The target is a plasmid stabilization system protein from Planctomycetota.

Target sequence: MHVEIRDEARDDLVDGAIFYGEQSADLDQYFLKCLREDIEKLQSSVGIHEQYRGFHRSLSVRFPYAIYYLVSEELVDVVAILDCRSDPAAIDSRLGRTKP

Starting design, a nanobody: QVQLVESGGGLVQAGGSLRLSCAASGSTVRIYAYGWYRQAPGKQRELVAVIFGGVWTVYADSVEGRSTISSDNAKNTVYLQLSSLKPEDTAVYYCNAAGVPLTRSTKGYRYWGQGTQVTVSS

Structure prediction before any mutation:
């Protein structure tokens, strides 16, 4: 399986790294490392996660973040990586703008 | 204010290789991600490769196996090694960086270079 990360999801990763880097030295690097591991696991466990509004949703092991993705034959398409503590309306708005 | 300057573009024969460089200069920033994009005439700009935190690389399917992105954080520089070049790789290649100025603690910025032309002849 090939993993692609859409532009907006790449921005989500950078925003998360900035947020955690403000809280503690090296937490930004740790955030990225953990999210990488979470996303890499999708290649071997594709499509087993619960769906939310037409997207698969995988929870990060170490951080309160959810990874939203679509699956096609050979592609895992990561569309959003969002803080689980975010306003549900903001999450729904973000996913409503995402085109398959 | 950060300025990104690409270099290393040019004319190369099909099957050849090029190494693109992009140096960030100006204000001191902490950069979390570098990306390389390209735009061929009449086409939309597309991702080529991105590197997060200097170590996590992700490639577009069209260049996987033929490209390598890397960064040198000490020099605030990102590189793109292209090999087995094809005429369809002809495009303007743009460097992108995402980060935060060291004098500012909370607001992230996205920076774009001016582009460097890569032309692959048959």
């Amino acid at each position: 399986m090939h993993v692609e990360i859409r532009d907006e999801a790449r921005d989500d990763l950078v925003d998360g790294a900035i947020f955690y880097g403000e809280q503690s030295a090296d937490l930004d690097q740790y955030f990225l490392k953990c999210l990488r591991e979470d996303i890499e696991k999708l290649q071997s466990s594709v499509g087993i996660h619960e769906q939310y509004r037409g997207f698969h949703r995988s929870l990060s092991v170490r951080f309160p973040y959810a990874i939203y993705y679509l699956v096609s034959e050979e592609l895992v398409d990561v569309v959003a990586i969002l803080d689980c503590r975010s306003d549900p309306a903001a999450i729904d708005s973000r996913l409503g703008r995402t085109k398959p | 204010q950060v300025q990104l300057v690409e270099s290393g573009g040019g004319l190369v024969q099909a099957g050849g290789s090029l190494r693109l460089s992009c140096a960030a200069s100006g204000s001191t920033v902490r950069i979390y991600a570098y990306g390389w994009y390209r735009q061929a005439p009449g086409k939309q700009r597309e991702l080529v490769a991105v590197i997060f935190g200097g170590v996590w690389t992700v490639y577009a399917d069209s260049v996987e196996g033929r490209s390598t992105i890397s960064s040198d954080n000490a020099k605030n520089t990102v590189y793109l090694q292209l090999s087995s070049l094809k005429p369809e790789d002809t495009a303007v290649y743009y460097c992108n960086a995402a980060g935060v100025p060291l004098t500012r603690s909370t607001k992230g910025y996205r920076y774009w270079g001016q582009g460097t032309q890569v032309t692959v002849s048959s």

Everything below, structures and binding effects alike, was computed from predicted complexes and their interface scores; nothing was measured.

The first mutant combined four substitutions, with residues counted straight along the chain: R30→N in CDR1, V55→Q and W56→D in CDR2, and S105→R in CDR3. Together they were predicted to be severely damaging, and the starting design remained the working design. W56 had covered the target's I5, L13, L35, R36 and I39, while R30 had paired with the target's D28. The mutant had no reliable predicted placement, so its new contacts are unknown. A small, charged aspartate probably could not replace tryptophan's broad greasy surface, though the set does not isolate W56→D.

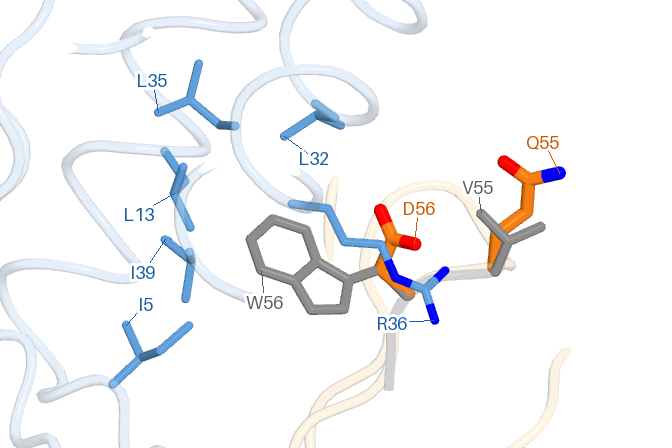
Close-up of W56→D and V55→Q laid onto the earlier design's pose, with old side chains gray, new ones orange, and the target's I5, L13, L32, L35, R36 and I39 blue. Here and below, any dashes link polar atoms that lie close in one sampled model; the text follows the consensus of the predictions, so the two can differ.

The next mutant had one substitution, R110→K, in CDR3. Computed binding went up plainly, and K110 was carried forward into the working design. R110 had formed salt bridges with the target's D11 and D15; K110 kept only the one to D11. Elsewhere, the binder's N96 gained a hydrogen bond to the target's R10, while L47 lost its packing there. Lysine preserved the positive charge that suits D11, but these mixed changes do not clearly explain the gain.

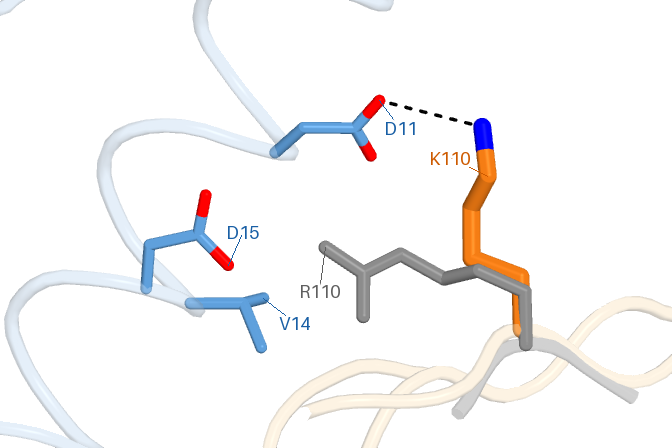
Close-up of R110→K with the target's D11, V14 and D15.

Another mutant joined Y32→R in CDR1 to F52→Y, V55→P and V58→I in CDR2. The combination was predicted to diminish binding greatly, so the working design was unchanged. Y32 had packed against the target's V14, A17, I18 and D28 and hydrogen-bonded to D28; F52 had packed against I5, R10 and L13. No trustworthy arrangement emerged for the replacements. Arginine could in principle have suited D28, but it lacks the aromatic ring that tyrosine offered the neighboring nonpolar residues, which may have contributed.

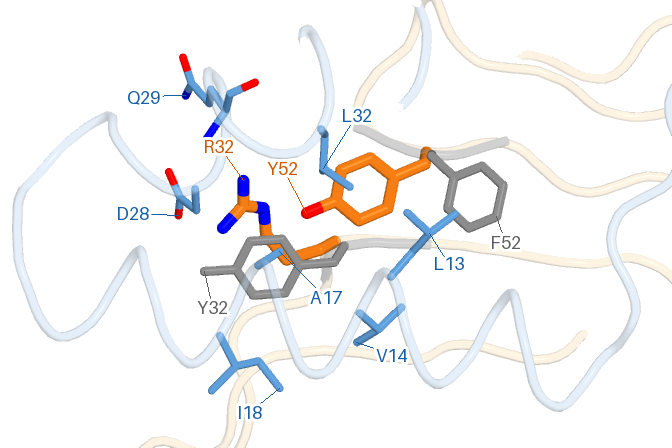
Close-up of F52→Y and Y32→R laid onto the earlier design's pose, with the target's L13, V14, A17, I18, D28, Q29 and L32.

A98→Q, in CDR3, was then tried alone. It was predicted to be tolerated, with binding about level, and the working design kept A98. The original alanine had packed on the target's V14. Glutamine maintained that contact and added a hydrogen bond to D11, a reasonable match between a polar side chain and an acid. Why the extra bond brought no clear gain is not evident from the contacts.

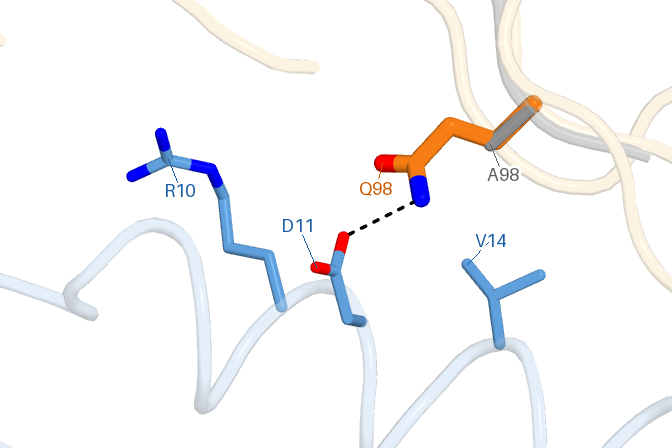
Close-up of A98→Q with the target's R10, D11 and V14.

T57→A, in CDR2, was also tested by itself. The substitution was predicted to be harmless, leaving binding essentially unchanged, and it was not carried forward. Neither T57 nor A57 had a lasting contact with the target. That absence probably explains why removing threonine's hydroxyl mattered so little.

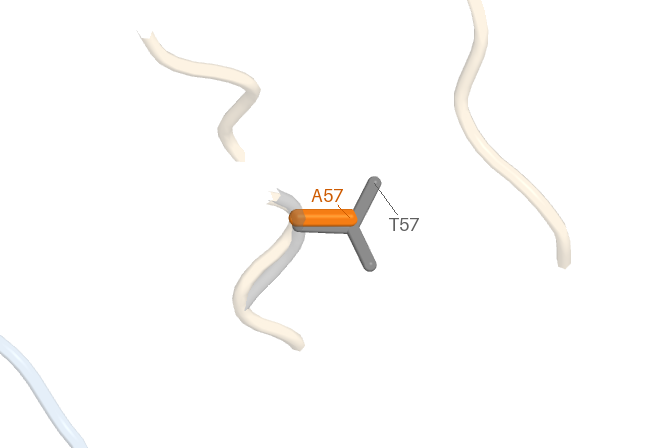
Close-up of T57→A, where no target residue is close enough to be drawn.

The following mutant brought together Y32→H in CDR1, V55→I and V58→I in CDR2, and G99→P in CDR3. Computed binding went down steeply, and the working design stood. Y32 had contributed both packing and a hydrogen bond at the target's D28, whereas G99 had only brushed V14 and I18. The model gave no dependable placement for this mutant. Proline's rigidity may have upset the CDR3 loop at G99, but the other three substitutions could also have mattered.

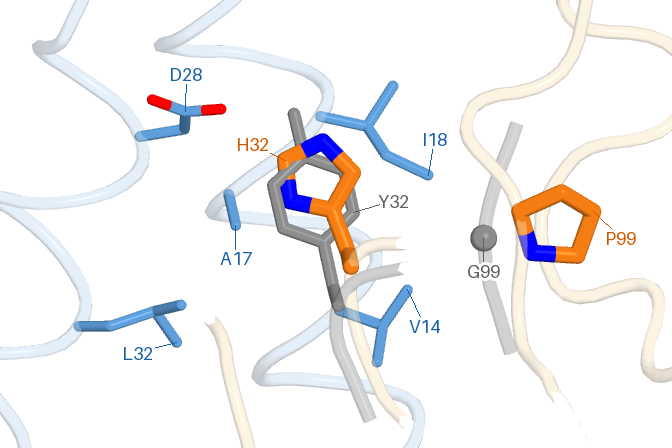
Close-up of Y32→H and G99→P with the target's V14, A17, I18, D28 and L32.

F52→P, in CDR2, was a single substitution. It was predicted to be highly damaging, and F52 stayed in the working design. The phenylalanine had packed against the target's I5, R10 and L13, while the proline mutant lacked a confident predicted position. Here the effect can be assigned to one site: proline has no aromatic ring and restricts the backbone, and either property could plausibly have spoiled the fit.

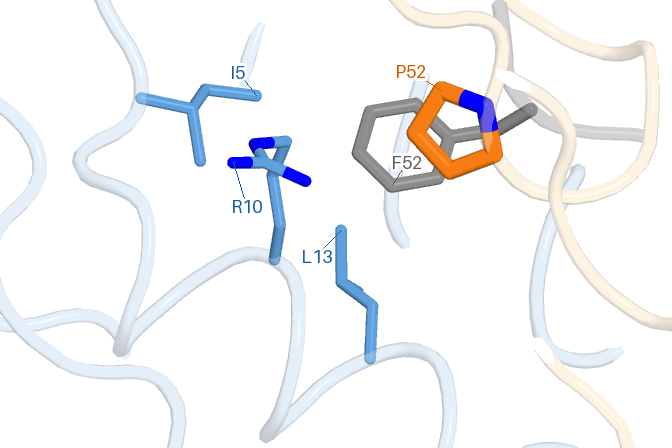
Close-up of F52→P with the target's I5, R10 and L13.

A further mutant carried A33→G in CDR1, F52→Y and W56→D in CDR2, and V100→F in CDR3. The set was predicted to be very harmful, and none of it was adopted. W56 had its wide contact with the target's I5, L13, L35, R36 and I39; V100 had packed on I18, and A33 had only a marginal contact with V14. The resulting pose was too uncertain to interpret. Loss of tryptophan's nonpolar bulk is again a likely contributor, not an isolated cause.

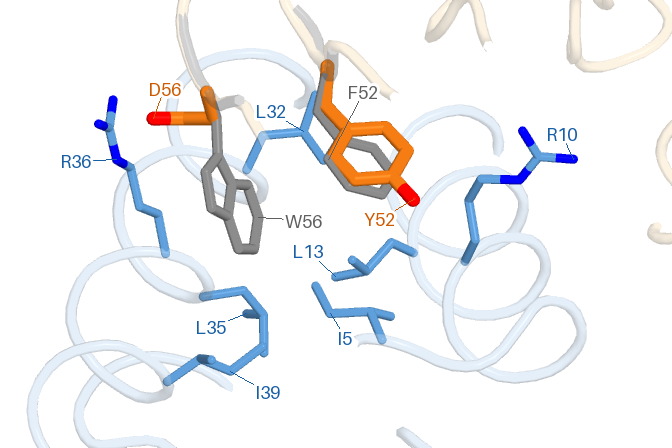
Close-up of W56→D and F52→Y laid onto the earlier design's pose, with the target's I5, R10, L13, L32, L35, R36 and I39.

Four substitutions came next: T57→A in CDR2 and A98→Q, T106→S and Y109→E in CDR3. As a group they were predicted to be advantageous, a plain improvement, and all four entered the working design. Q98 hydrogen-bonded to the target's D11 and still packed on V14. T106 had packed on E22, but S106 only skimmed D15 and I18; positions 57 and 109 had no steady contact before or after. Nearby, K107 gained a salt bridge to D15, G108 gained a backbone hydrogen bond to D15, and L47 packed on R10. Y37 lost its contacts with D7, and N96 lost its bond to R10. The new positive-to-negative pairing at D15 may have helped. T57→A and A98→Q had each been neutral alone in the earlier design, but the roles of the other two, or of the combination, remain unresolved.

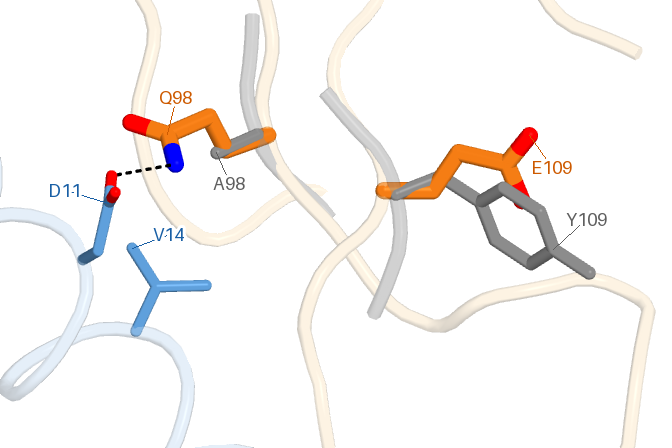
Close-up of A98→Q and Y109→E with the target's D11 and V14.

The updated design was then given Y32→N in CDR1, Y59→L in CDR2, and G99→P and K110→D in CDR3. This mutant was predicted to lose a great deal of binding and was set aside. K110 had formed a salt bridge with the target's D11, and Y32 had packed on V14, A17, I18 and D28. Y59 had only grazed H2. No firm new contacts could be read from the prediction. Reversing the charge opposite D11 would be expected to cause repulsion, though it was only one of four changes.

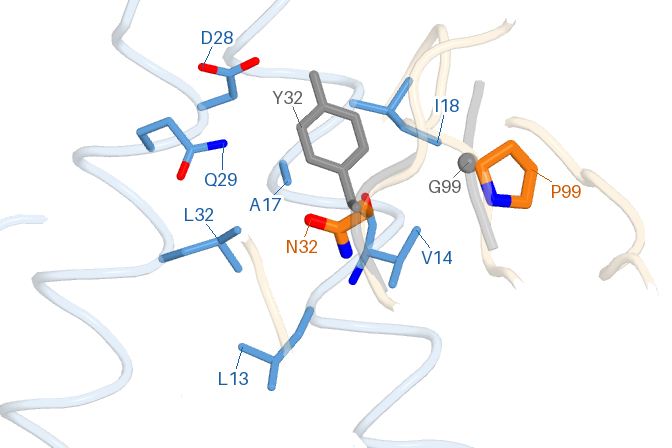
Close-up of Y32→N and G99→P laid onto the earlier design's pose, with the target's L13, V14, A17, I18, D28, Q29 and L32.

F52→M and Y59→F in CDR2 were paired with G99→S and G108→L in CDR3. Their combined effect was predicted to be strongly damaging, and the working design did not change. M52 still packed on the target's R10 and L13 and added V14, so that contact was not simply lost. L108 packed on V14, but G108's backbone hydrogen bond to D15 disappeared; F59 and S99 made no lasting contacts. Y32, although unchanged, lost its bond to D28. Weaker polar contacts with the two acids may have contributed, without identifying the responsible substitution.

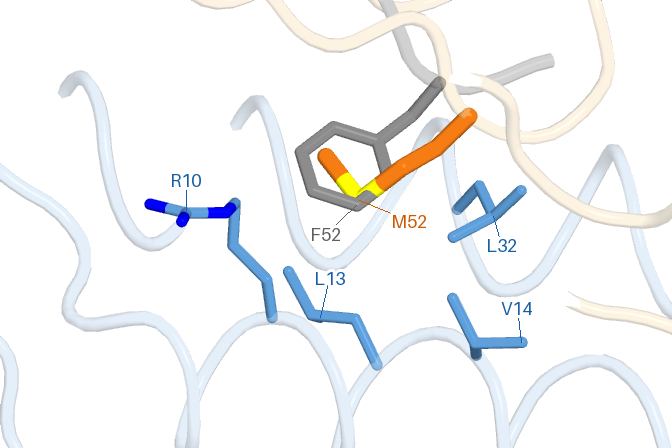
Close-up of F52→M with the target's R10, L13, V14 and L32.

The next set was Y32→H in CDR1, V55→I and Y59→E in CDR2, and G108→E in CDR3. Computed binding fell, though less drastically than in the preceding mutant, and the working design was retained. H32 kept the hydrogen bond to the target's D28 and packing on A17 and I18, but lost V14. I55 preserved the backbone hydrogen bond to R36 and added packing on K33, while E59 had no steady contact. E108 packed on I18 instead of bonding to D15 through its backbone, and K107's salt bridge to D15 vanished. Adding a negative charge near D15 may have been unfavorable.

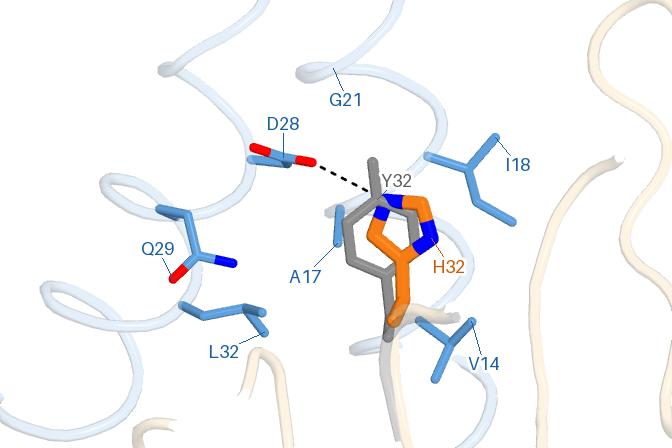
Close-up of Y32→H with the target's V14, A17, I18, G21, D28, Q29 and L32.

F52→Y, G53→K and V58→T in CDR2 were then combined with G99→N in CDR3. The mutant was predicted to be severely harmful, and the working design remained in place. F52 had packed on the target's R10 and L13; the other three original residues had made only slight contacts, G53 with Q29 and L32, V58 with I5, and G99 with V14 and I18. The replacement contacts could not be resolved. Tyrosine's added hydroxyl may have suited the greasy side of this site poorly, but the effect was not isolated.

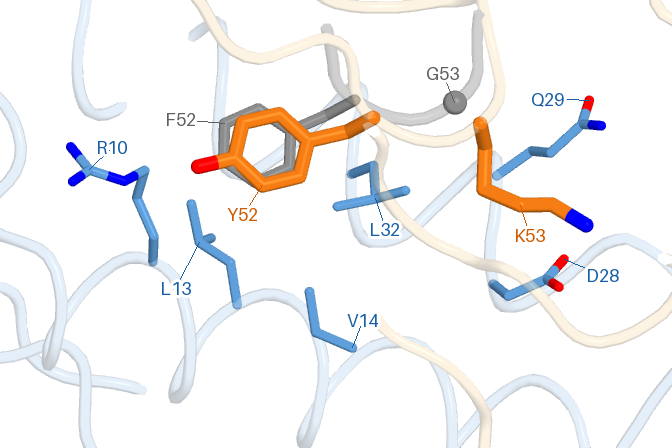
Close-up of F52→Y and G53→K with the target's R10, L13, V14, D28, Q29 and L32.

Another combination placed F52→L in CDR2 alongside Q98→A, G99→A and S105→G in CDR3. It was predicted to diminish binding, a clear loss, and was not carried forward. L52 kept packing on the target's L13 and reached L32, but lost R10. A98 gave up Q98's hydrogen bond to D11 and retained only a faint contact with V14; A99 and G105 had no steady contacts. R30 gained a bond to G21's backbone, yet Y32 lost its bond to D28. The lost polar contacts offer a possible explanation, with no single substitution to blame.

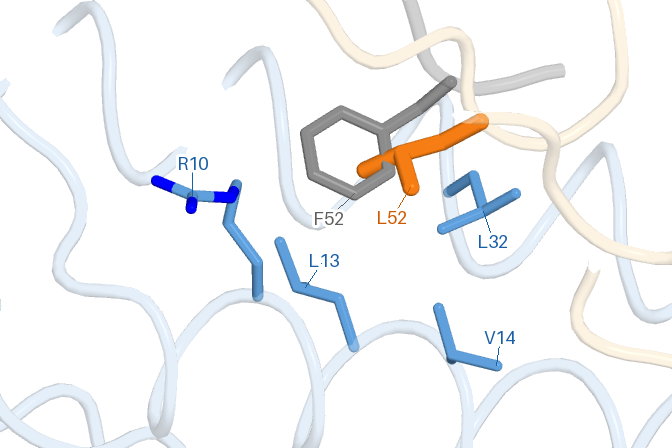
Close-up of F52→L with the target's R10, L13, V14 and L32.

V100→R in CDR3 was tested alone. It was predicted to be tolerated, with little change in binding, and V100 was kept. The valine had only touched the edge of the target's I18. Arginine instead packed on E22 and formed a salt bridge with it, a sensible pairing of opposite charges. The contacts do not show why this apparent gain failed to improve the prediction.

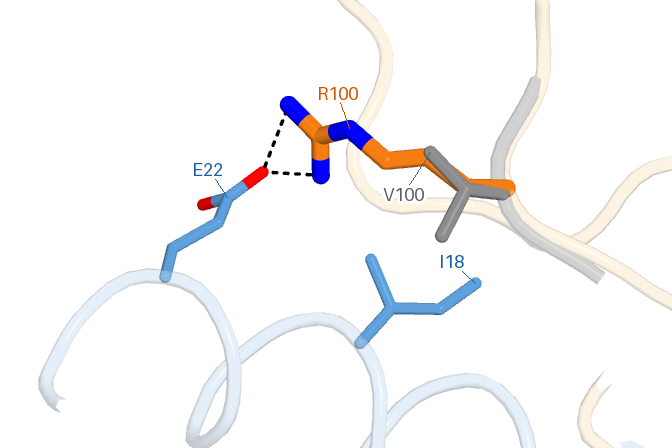
Close-up of V100→R with the target's I18 and E22.

G99→Q, also in CDR3, changed just one residue. Binding was predicted to drop sharply, so G99 stayed. The glycine had made only slight contact with the target's V14 and I18, and glutamine made no lasting contact. Elsewhere, R30 lost its salt bridge to D28 and G108 lost its backbone bond to D15. A larger side chain may have disturbed how the loop settled, making G99 more important than its own few contacts suggested.

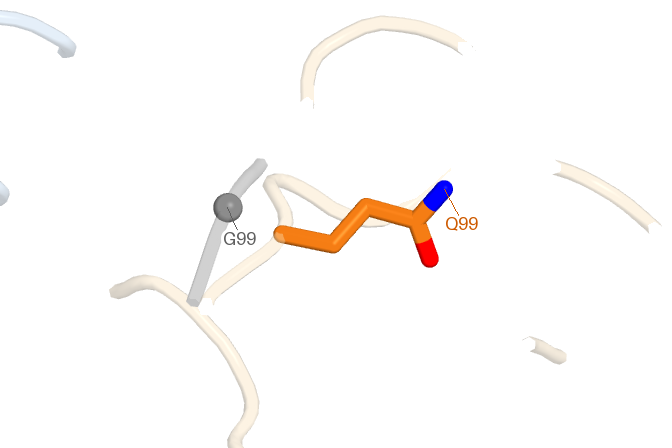
Close-up of G99→Q, where no target residue is close enough to be drawn.

K107→R, a single CDR3 substitution, followed. It was predicted to be harmless, with binding about unchanged, and K107 was retained. Lysine had formed a salt bridge with the target's D15; arginine kept it and added packing on the same residue. The preserved positive charge probably accounts for the tolerance.

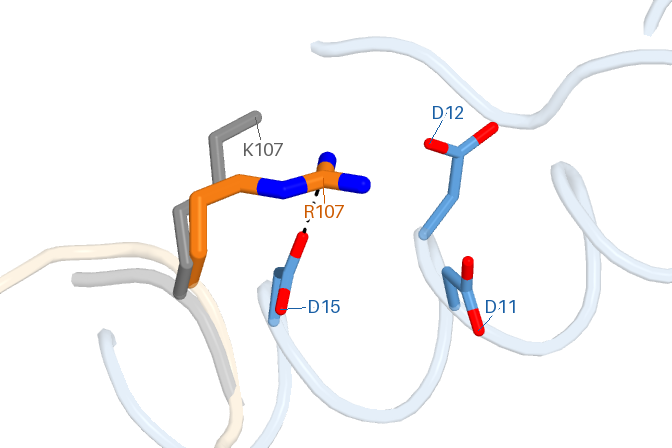
Close-up of K107→R with the target's D11, D12 and D15.

Y32→F in CDR1, V55→N in CDR2, and S106→Q and K107→T in CDR3 formed the last mutant. Together they were predicted to be profoundly damaging, and the working design was left as it was. F32 kept all of tyrosine's packing but lost the hydrogen bond to the target's D28. T107 no longer paired with D15, and G108's backbone bond there disappeared. N55 kept its backbone bond to R36, while Q106 made only weak contacts. Losing polar and charged partners for the target's acids probably contributed, but the shares cannot be separated.

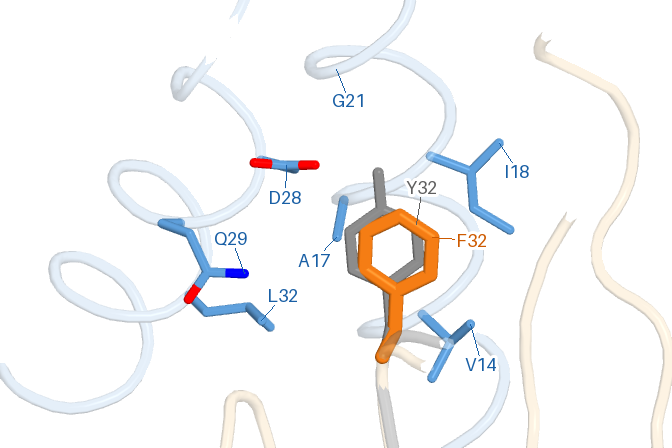
Close-up of Y32→F with the target's V14, A17, I18, G21, D28, Q29 and L32.

The overall best was therefore the design carrying R110→K, T57→A, A98→Q, T106→S and Y109→E, predicted to bind far better than the starting design.

Final design: QVQLVESGGGLVQAGGSLRLSCAASGSTVRIYAYGWYRQAPGKQRELVAVIFGGVWAVYADSVEGRSTISSDNAKNTVYLQLSSLKPEDTAVYYCNAQGVPLTRSSKGEKYWGQGTQVTVSS

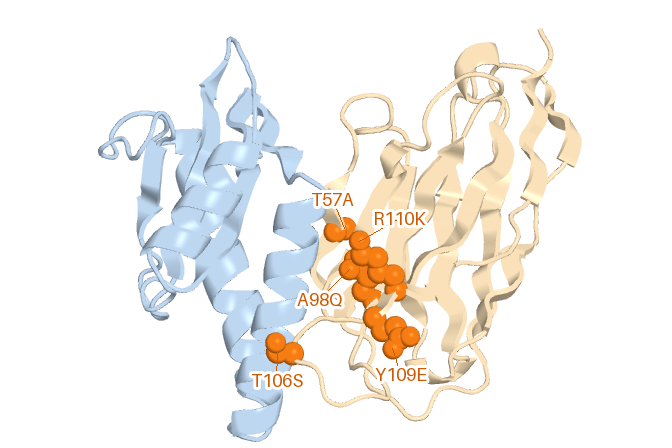
The whole final complex, with the target pale blue, the binder pale orange, and the side chains that differ from the start shown as orange spheres.

For this target, the predictions favored a binder that joined nonpolar packing to well-placed positive charge. W56 covered I5, L13, L35, R36 and I39, and a large aromatic side chain appears suited to that role; aspartate appeared only in failed combinations. F52 packed on R10 and L13. Proline there was clearly unfavorable by itself, while tyrosine, methionine and leucine appeared only in losing sets, so phenylalanine remains the best-supported choice. At position 32, tyrosine joined aromatic packing to a hydrogen bond with D28, and no tested replacement came through in a successful mutant, though none was tried alone.

The acidic residues D11, D15 and D28 favored positive partners at K110, K107 and R30, respectively. Lysine was preferred to arginine at 110, whereas either was acceptable at 107. Negative charge near D11 or D15 is best avoided, although that evidence comes from combinations. G99 should stay glycine: glutamine was strongly unfavorable alone, and proline, serine, asparagine and alanine appeared only in losing sets. G108 also seems worth keeping for its backbone bond to D15, with less certainty. V55 mainly offered a backbone bond to R36, which isoleucine and asparagine could retain. Positions 57, 98 and 100 tolerated the single substitutions tried, a reminder that an added contact does not guarantee a better prediction.